# Fitting an antibody to an Adhaeribacter helix-turn-helix protein

A glycine sits just past the end of a helix in this site, flanked by two leucines. With no side chain, it leaves its backbone open to a binder. It belongs to the target, an HTH cro/C1-type domain-containing protein from Adhaeribacter, and the sequence here may be just one domain.

Target: MNKDFDRTQLLKTALNHSSITIDELANRLGLTPILLYHNLESEEEGDQTVKAVATGLGIPTSYFEGKYYYNERGQLVPSAPK

Starting antibody Fv: VH: QVQLQESGPGLVKPSETLSLTCTVSGGSIIKLFVFWGWIRQPPGKGLEWIGSINFVDITNYNPSLKSRVTISVDTSKNQFSLKMNSMTAADTAVYYCARAIMQFEDDDGNTAHFYFDYWGQGTLVTVSS VL: QSALTQPPSVSGAPGQRVAISCTGSSANTGALGGFHWYQQLPRTAPKLLIYGNDKRASGVPDRFSGSQSGTSASLVITGLQPEDEADYFCQSYYFPISVVVFGTGTKVTVL

In silico complex, binder last:
Amino acid sequence: MNKDFDRTQLLKTALNHSSITIDELANRLGLTPILLYHNLESEEEGDQTVKAVATGLGIPTSYFEGKYYYNERGQLVPSAPK
Amino acid sequence: QVQLQESGPGLVKPSETLSLTCTVSGGSIIKLFVFWGWIRQPPGKGLEWIGSINFVDITNYNPSLKSRVTISVDTSKNQFSLKMNSMTAADTAVYYCARAIMQFEDDDGNTAHFYFDYWGQGTLVTVSS
Amino acid sequence: QSALTQPPSVSGAPGQRVAISCTGSSANTGALGGFHWYQQLPRTAPKLLIYGNDKRASGVPDRFSGSQSGTSASLVITGLQPEDEADYFCQSYYFPISVVVFGTGTKVTVL
Repeated sequence: MNKDFDRTQLLKTALNHSSITIDELANRLGLTPILLYHNLESEEEGDQTVKAVATGLGIPTSYFEGKYYYNERGQLVPSAPK
Repeated sequence: QVQLQESGPGLVKPSETLSLTCTVSGGSIIKLFVFWGWIRQPPGKGLEWIGSINFVDITNYNPSLKSRVTISVDTSKNQFSLKMNSMTAADTAVYYCARAIMQFEDDDGNTAHFYFDYWGQGTLVTVSS
Repeated sequence: QSALTQPPSVSGAPGQRVAISCTGSSANTGALGGFHWYQQLPRTAPKLLIYGNDKRASGVPDRFSGSQSGTSASLVITGLQPEDEADYFCQSYYFPISVVVFGTGTKVTVL
């Protein structure tokens, strides 16, 4: 698991730019919000949970690796390479 | 291998409630991204999804049946159940329980798959007085 | 509520190729959840045949193949065998409202 980026904070940011709530997202994925957040940070379940969350939000899975960010206009754009 | 077996009465009187139980063996009902579903098939006709449930009680129902269907899960017994109120002759069918897999595509895919990989043998329920 | 449309029947001689179409609207298509296929032999439960548009379930011969284009899907059986005589159902999943939809079913007859 790549720990350079806080998956929970990235999810909260993406939800703030989306039209769905954590309850709606979790429900579509067959999770409770508590289970979703727990699994997102889990060594065992984290990567599968990231795929599920990215699918549910309609955003690239690599967003959770820091490859994208939301600009001032609320658009999801690629991050500058380092 | 996961195995599913339906149980319950084969005859139900009109206006009464159908109650079926599915017993899961060879694997745990507690599993992430797995749902447990009920599907029915009237004699000589096609398949109709009734609804699905998972181990944390998240349920989804066929909108056309939702008002009279309740699906429940008992993780301690490795079982899930169907109740369907106000049965009529049109509800005569073979009732199947099945395991559903929810699967998400990789980065370039934006698709959630949901499909039934194991089925019970089915139980015929006849609605007659 | 809405069903995916399949032809009621198709037929072929042993060794021939048959194809089964599965057509839906945008509301019940596999565009969000893919298409899956089930084989139902006479007097038996359905069995998963193809999942995720084109992946064969365990033990399914490679003469069965699936594909998807837009709101439609296709199941192809090459080298048709007598034991392939069965009913075949497609199925999709509409993820935003978590609804499962089955096709109307196709009877395959081996001549």

All structures and effects here are computer predictions, not measurements. HC and LC mark the antibody's heavy and light chains, each numbered sequentially rather than by an antibody scheme. Every mutant is built on and compared with the parent sequence, meaning the best design so far.

## 1. HC p.Ile58Leu/p.Phe104Ser

Set against the parent sequence, this mutant is predicted to bind far worse. HC Ile58 in CDR-H2 normally rests against target Gly30 and Leu31, while HC Phe104 in CDR-H3 covers target Leu29, Lys51, Ala52 and Thr55. The mutant cannot be placed reliably. Trading a broad ring for a small hydroxyl group looks costly, but either substitution could be responsible.

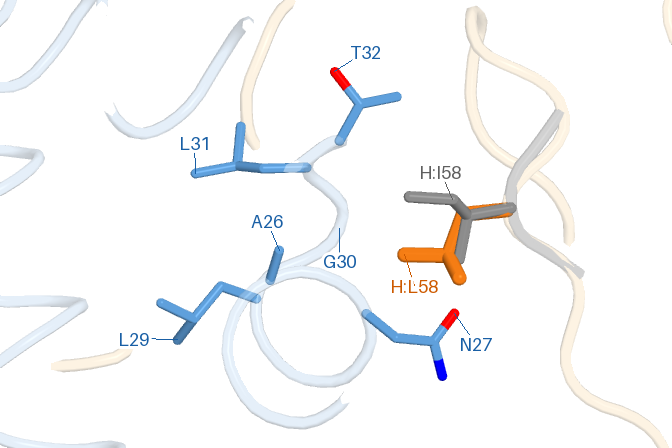
HC p.Ile58Leu overlaid on the parent's pose near target Gly30 and Leu31, with the old side chain gray, the new one orange and target residues blue. Here and below, any dashes link polar atoms that lie close in one sampled model; the text goes by what most predictions agree on, which may be fewer bonds.

## 2. HC p.Phe104Val/p.Asn110Val

Were the binder to take on this pair, the expected result would be a large loss of binding. HC Val104 keeps target Lys51, Ala52 and Thr55 but no longer reaches Leu29, and HC Phe33 loses target Leu31. New contacts from HC Val110 to target Gly58 and HC Ile58 to target Asn27 apparently don't compensate. Valine may be too short at 104, although it isn't tested alone.

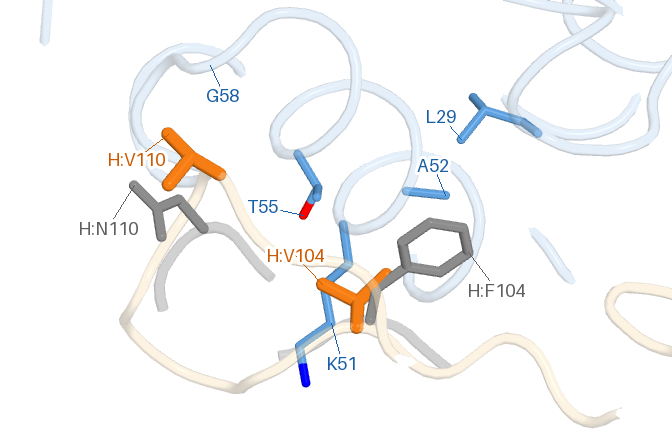
HC p.Phe104Val/p.Asn110Val with target Leu29, Lys51, Ala52, Thr55 and Gly58.

## 3. HC p.Phe104Arg/p.Asp107Leu

Following these substitutions, the antibody is predicted to bind much more weakly, and no dependable complex emerges. HC Asp107 only grazes target Thr61 in the parent, so position 104 is the likelier culprit. Arginine has length, but it would bring positive charge to a largely nonpolar patch beside target Lys51.

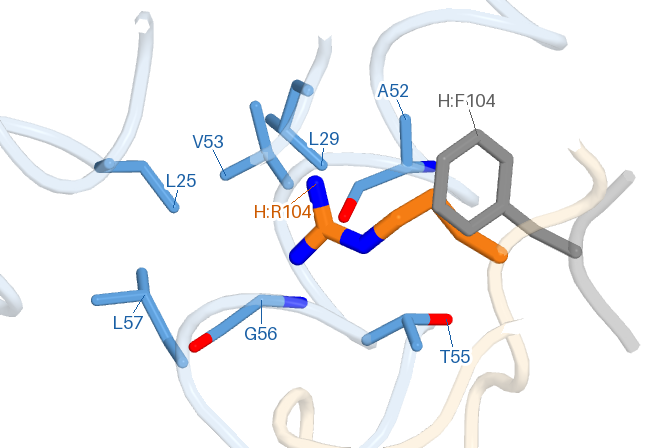
HC p.Phe104Arg overlaid on the parent's pose near target Leu29, Ala52 and Thr55.

## 4. HC p.Phe35Leu/p.Asp106His

This mutant's computed binding is far inferior to the parent's. It removes both the CDR-H1 ring lying against target Gly30 and the carboxylate that forms a salt bridge with target Lys51. With its placement uncertain, the two effects can't be separated.

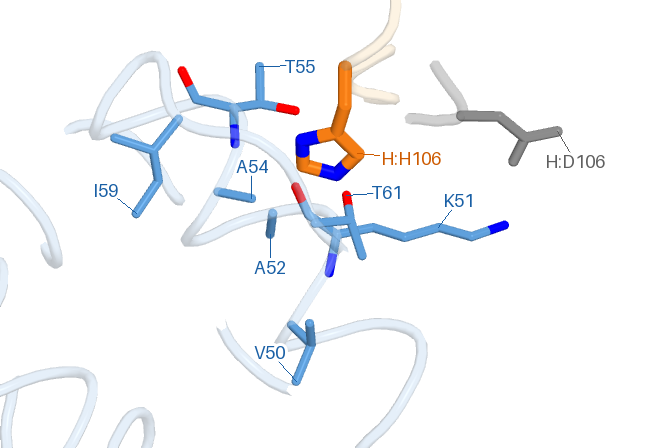
HC p.Asp106His overlaid on the parent's pose near target Lys51, Thr55 and Thr61.

## 5. HC p.Phe35Trp

With this substitution alone, the modelled result is a loss of binding. HC Trp35 still meets target Gly30, and HC Asp106 adds packing against target Lys51, so the contacts don't explain the drop. The larger ring may simply fit less comfortably.

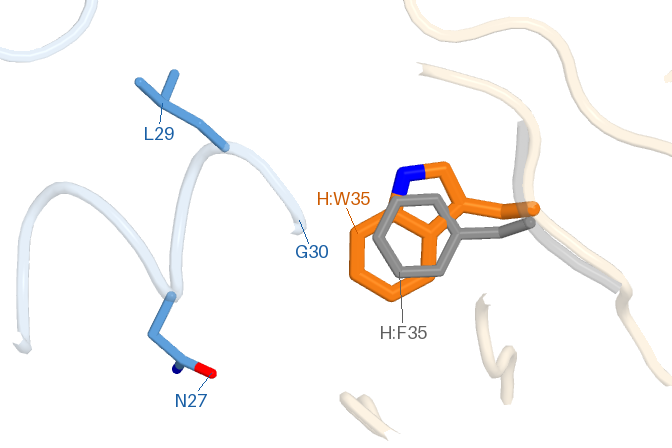
HC p.Phe35Trp with target Asn27, Leu29 and Gly30.

## 6. HC p.Asn54Ser/p.Asp106Gln

After this pair of changes, the antibody is predicted to bind more strongly. HC Ser54 keeps asparagine's hydrogen bond to the target Gly30 backbone and now also nestles against that residue. HC Gln106 gives up the salt bridge but stays against target Lys51.

In CDR-H1, HC Leu32, Phe33 and Phe35 gain target Asn39, Thr49 and Leu29, respectively. The shorter serine may allow closer seating, though the credit belongs to the pair. Both carry forward.

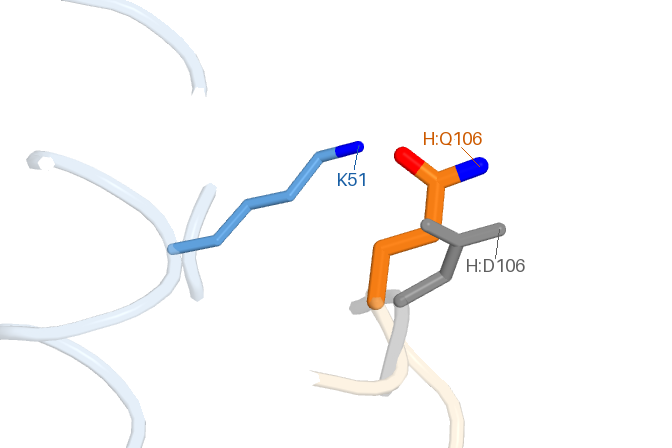
HC p.Asp106Gln beside target Lys51.

## 7. LC p.Ser98Glu

Compared with the new parent sequence, this mutant has far poorer predicted binding and no trustworthy pose. LC Ser98 in CDR-L3 only brushes target Arg28. Glutamate might seem a natural partner for that arginine, but the light original contact doesn't explain such a drop. Extra bulk or repulsion from target Glu24 is a possibility.

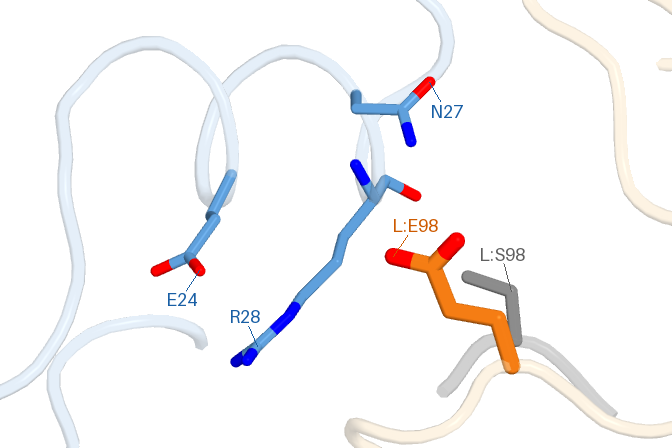
LC p.Ser98Glu overlaid on the parent's pose near target Glu24, Asn27 and Arg28.

## 8. HC p.Ile58Asp

Adopting this substitution would bring a large predicted loss of binding. HC Ile58 lies against target Asn27 and Gly30. With aspartate, the antibody docks differently, and the residue hydrogen-bonds to target Thr61 and its backbone instead. The original location probably suits nonpolar packing better than a charge.

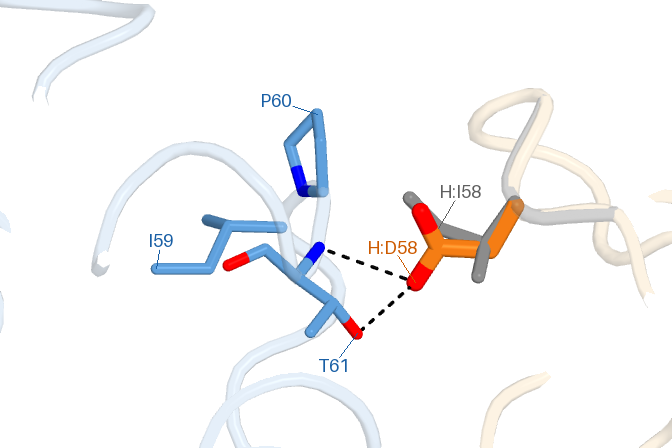
HC p.Ile58Asp near target Ile59, Pro60 and Thr61, with the parent overlaid on the new pose.

## 9. HC p.Phe33Tyr/p.Phe35Pro

With these substitutions, the antibody is expected to bind much more weakly, and its pose changes. In the parent, HC Phe33 spans target Leu31, Gln48, Thr49 and Ala52, while HC Phe35 covers target Leu29 and Gly30. HC Tyr33 merely skims target Thr55, and HC Pro35 has no lasting contact. The added hydroxyl, the lost ring or proline's backbone constraint could each contribute.

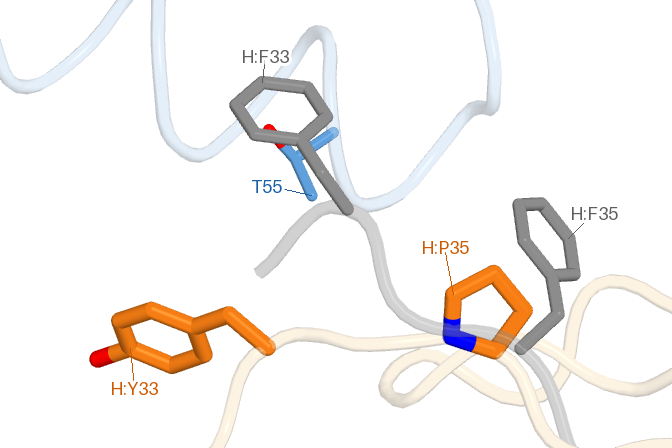
HC p.Phe33Tyr/p.Phe35Pro with target Thr55, the parent overlaid on the new pose.

## 10. HC p.Ser54Thr/LC p.Pro96Glu

Against the parent sequence, this mutant's modelled binding is far inferior, with no convincing placement. Both positions normally hydrogen-bond to the target: HC Ser54 to the Gly30 backbone, and LC Pro96 through its own backbone to Arg28. Threonine's branch might crowd the glycine, or removing proline might loosen CDR-L3.

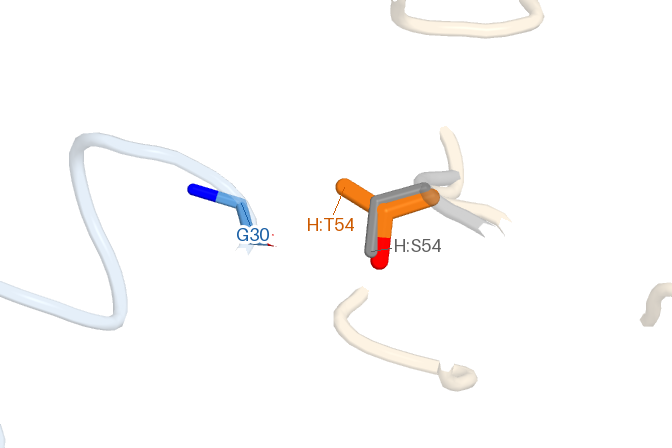
HC p.Ser54Thr overlaid on the parent's pose beside target Gly30.

## 11. HC p.Val56Leu/p.Asp107Tyr

Taking on this pair is predicted to cost a great deal of binding. HC Val56 in CDR-H2 touches target Leu31 and Thr32, whereas HC Asp107 has no consistent partner. Both replacements add bulk, but the complex is too uncertain to show which causes trouble.

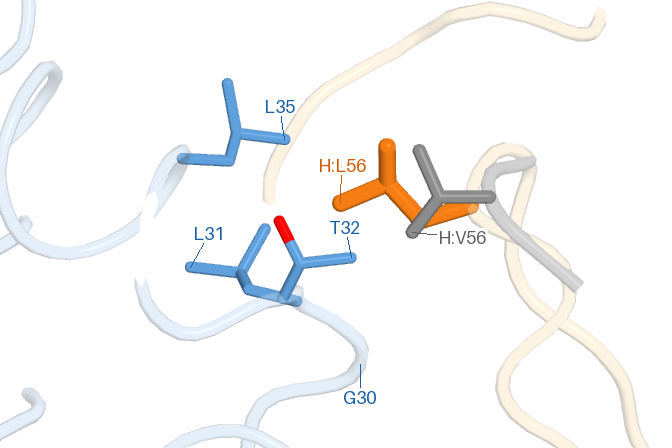
HC p.Val56Leu overlaid on the parent's pose near target Leu31, Thr32 and Leu35.

## 12. HC p.Leu32Val/LC p.Ser98Asn

Following these changes, the antibody binds more weakly in the prediction and sits differently. HC Leu32 reaches target Leu35, Asn39 and Glu45, but valine meets target Ala52 instead. LC Asn98 leaves target Arg28 for a hydrogen bond to the target Gly58 backbone. Leucine's reach may help hold the original orientation, though either substitution could drive the shift.

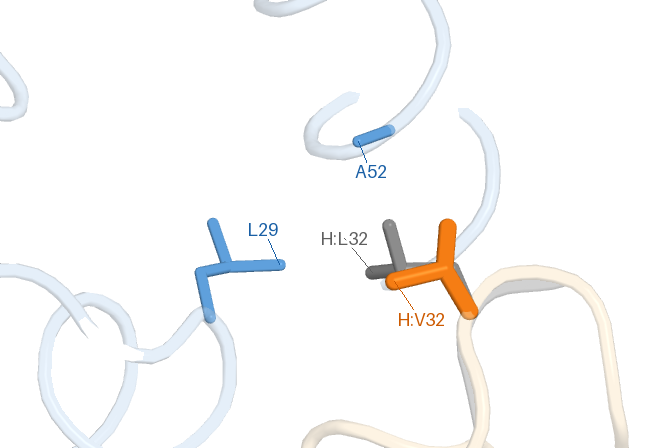
HC p.Leu32Val near target Leu29 and Ala52, with the parent overlaid on the new pose.

## 13. HC p.Ala112Val

Set beside the parent sequence, this mutant has superior predicted binding. Like alanine, HC Val112 makes only glancing contact with target Thr55. The gains lie elsewhere: HC Asn110 settles against target Gly58 and hydrogen-bonds to its backbone, and HC Ile58 touches target Leu31. That suggests an indirect benefit, perhaps a steadier CDR-H3. The valine is kept.

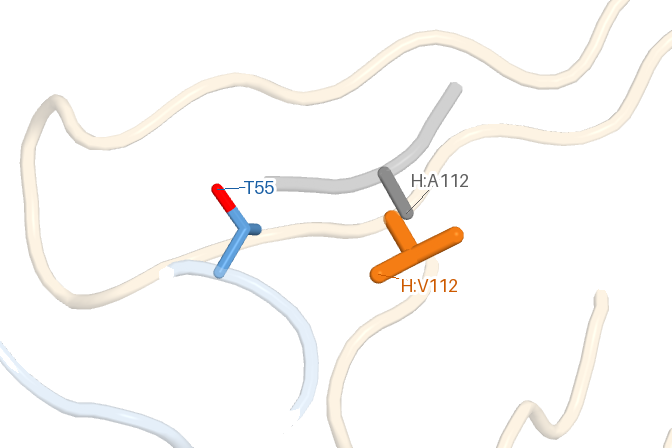
HC p.Ala112Val beside target Thr55.

## 14. HC p.Val56Asp/p.Asn110Met

Were the binder to add this pair, the computed result would be an improvement in binding. HC Asp56 keeps valine's contact with target Leu31, adds Leu35, and hydrogen-bonds to both the side chain and backbone of target Thr32. A carboxylate is well suited to accepting bonds from hydroxyl and amide groups.

HC Met110 gives up asparagine's hydrogen bond and its contact with target Thr55, but its flexible, nonpolar chain stretches along target Gly58, Ile59 and Pro60. HC Leu32 and Phe55 also gain target Leu31, and HC Gln106 gains target Pro60. Either substitution could supply the benefit, and both are retained.

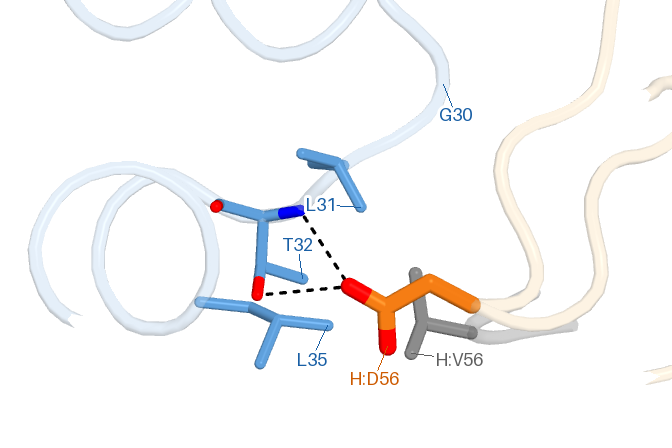
HC p.Val56Asp with target Gly30, Leu31, Thr32 and Leu35.

## 15. HC p.Ile58Thr/p.Gln106Asp

After these substitutions, predicted binding is weaker. HC Thr58 keeps target Asn27 and Gly30 but loses Leu31. In this parent, HC Gln106 lies against target Lys51, Pro60 and Thr61, and hydrogen-bonds to target Thr55 and the Ile59 and Thr61 backbones. Aspartate, shorter and unable to donate hydrogen bonds from its side chain, only grazes Lys51, without restoring the salt bridge.

HC Met110 also loses target Pro60, and HC Val112 loses target Thr55. The dismantled CDR-H3 network is a plausible cause, though position 58 may contribute.

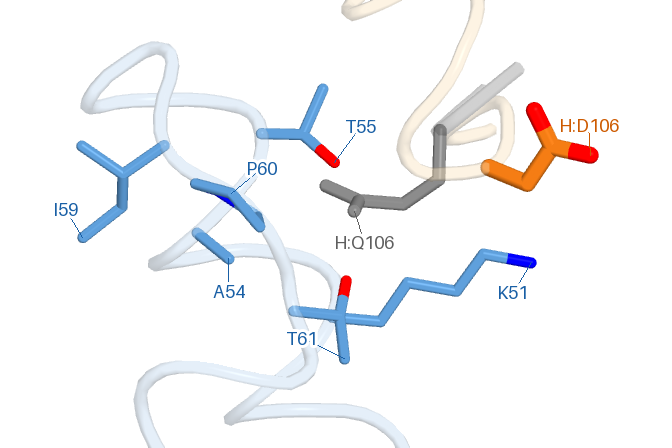
HC p.Gln106Asp with target Lys51, Thr55, Ile59, Pro60 and Thr61.

## What this target wants from a binder

The best design overall is mutant 14, carrying HC p.Asn54Ser/p.Val56Asp/p.Asp106Gln/p.Asn110Met/p.Ala112Val with an unchanged LC. Its interface is modelled with confidence, and it is predicted to bind far better than the starting antibody.

Final design: VH: QVQLQESGPGLVKPSETLSLTCTVSGGSIIKLFVFWGWIRQPPGKGLEWIGSISFDDITNYNPSLKSRVTISVDTSKNQFSLKMNSMTAADTAVYYCARAIMQFEQDDGMTVHFYFDYWGQGTLVTVSS VL: QSALTQPPSVSGAPGQRVAISCTGSSANTGALGGFHWYQQLPRTAPKLLIYGNDKRASGVPDRFSGSQSGTSASLVITGLQPEDEADYFCQSYYFPISVVVFGTGTKVTVL

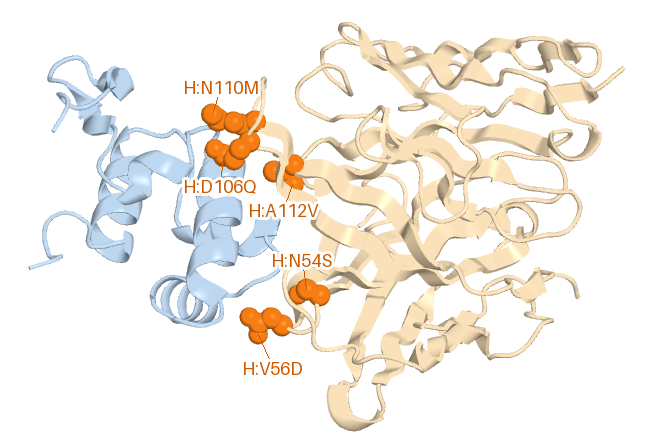
The final complex, with the target pale blue, the binder pale orange and side chains that differ from the start as orange spheres.

The predictions favor nonpolar coverage of target Leu29, Gly30, Leu31 and the helix face around Ala52. HC Phe33, Phe35 and Phe104 supply rings, supported by HC Leu32, Phe55, Ile58 and Met102. LC Phe95 and Pro96 hold the edge at target Arg28.

Around that core, they favor well-placed polar groups: a small HC Ser54 at the target Gly30 backbone, HC Asp56 at target Thr32, and a neutral HC Gln106 reaching target Thr55, Ile59 and Thr61. Nonpolar HC Met110 along target Gly58 to Pro60 and HC Val112 near target Thr55 complete the fit. Of the retained substitutions, only Val112 is tested alone.

The single mutants argue against tryptophan at HC 35, aspartate at HC 58 and glutamate at LC 98. The paired ones suggest, less firmly, leaving HC Phe33, HC Phe104 and LC Pro96 in place. A nearby target lysine or arginine is not, in these predictions, reason enough to add an acid.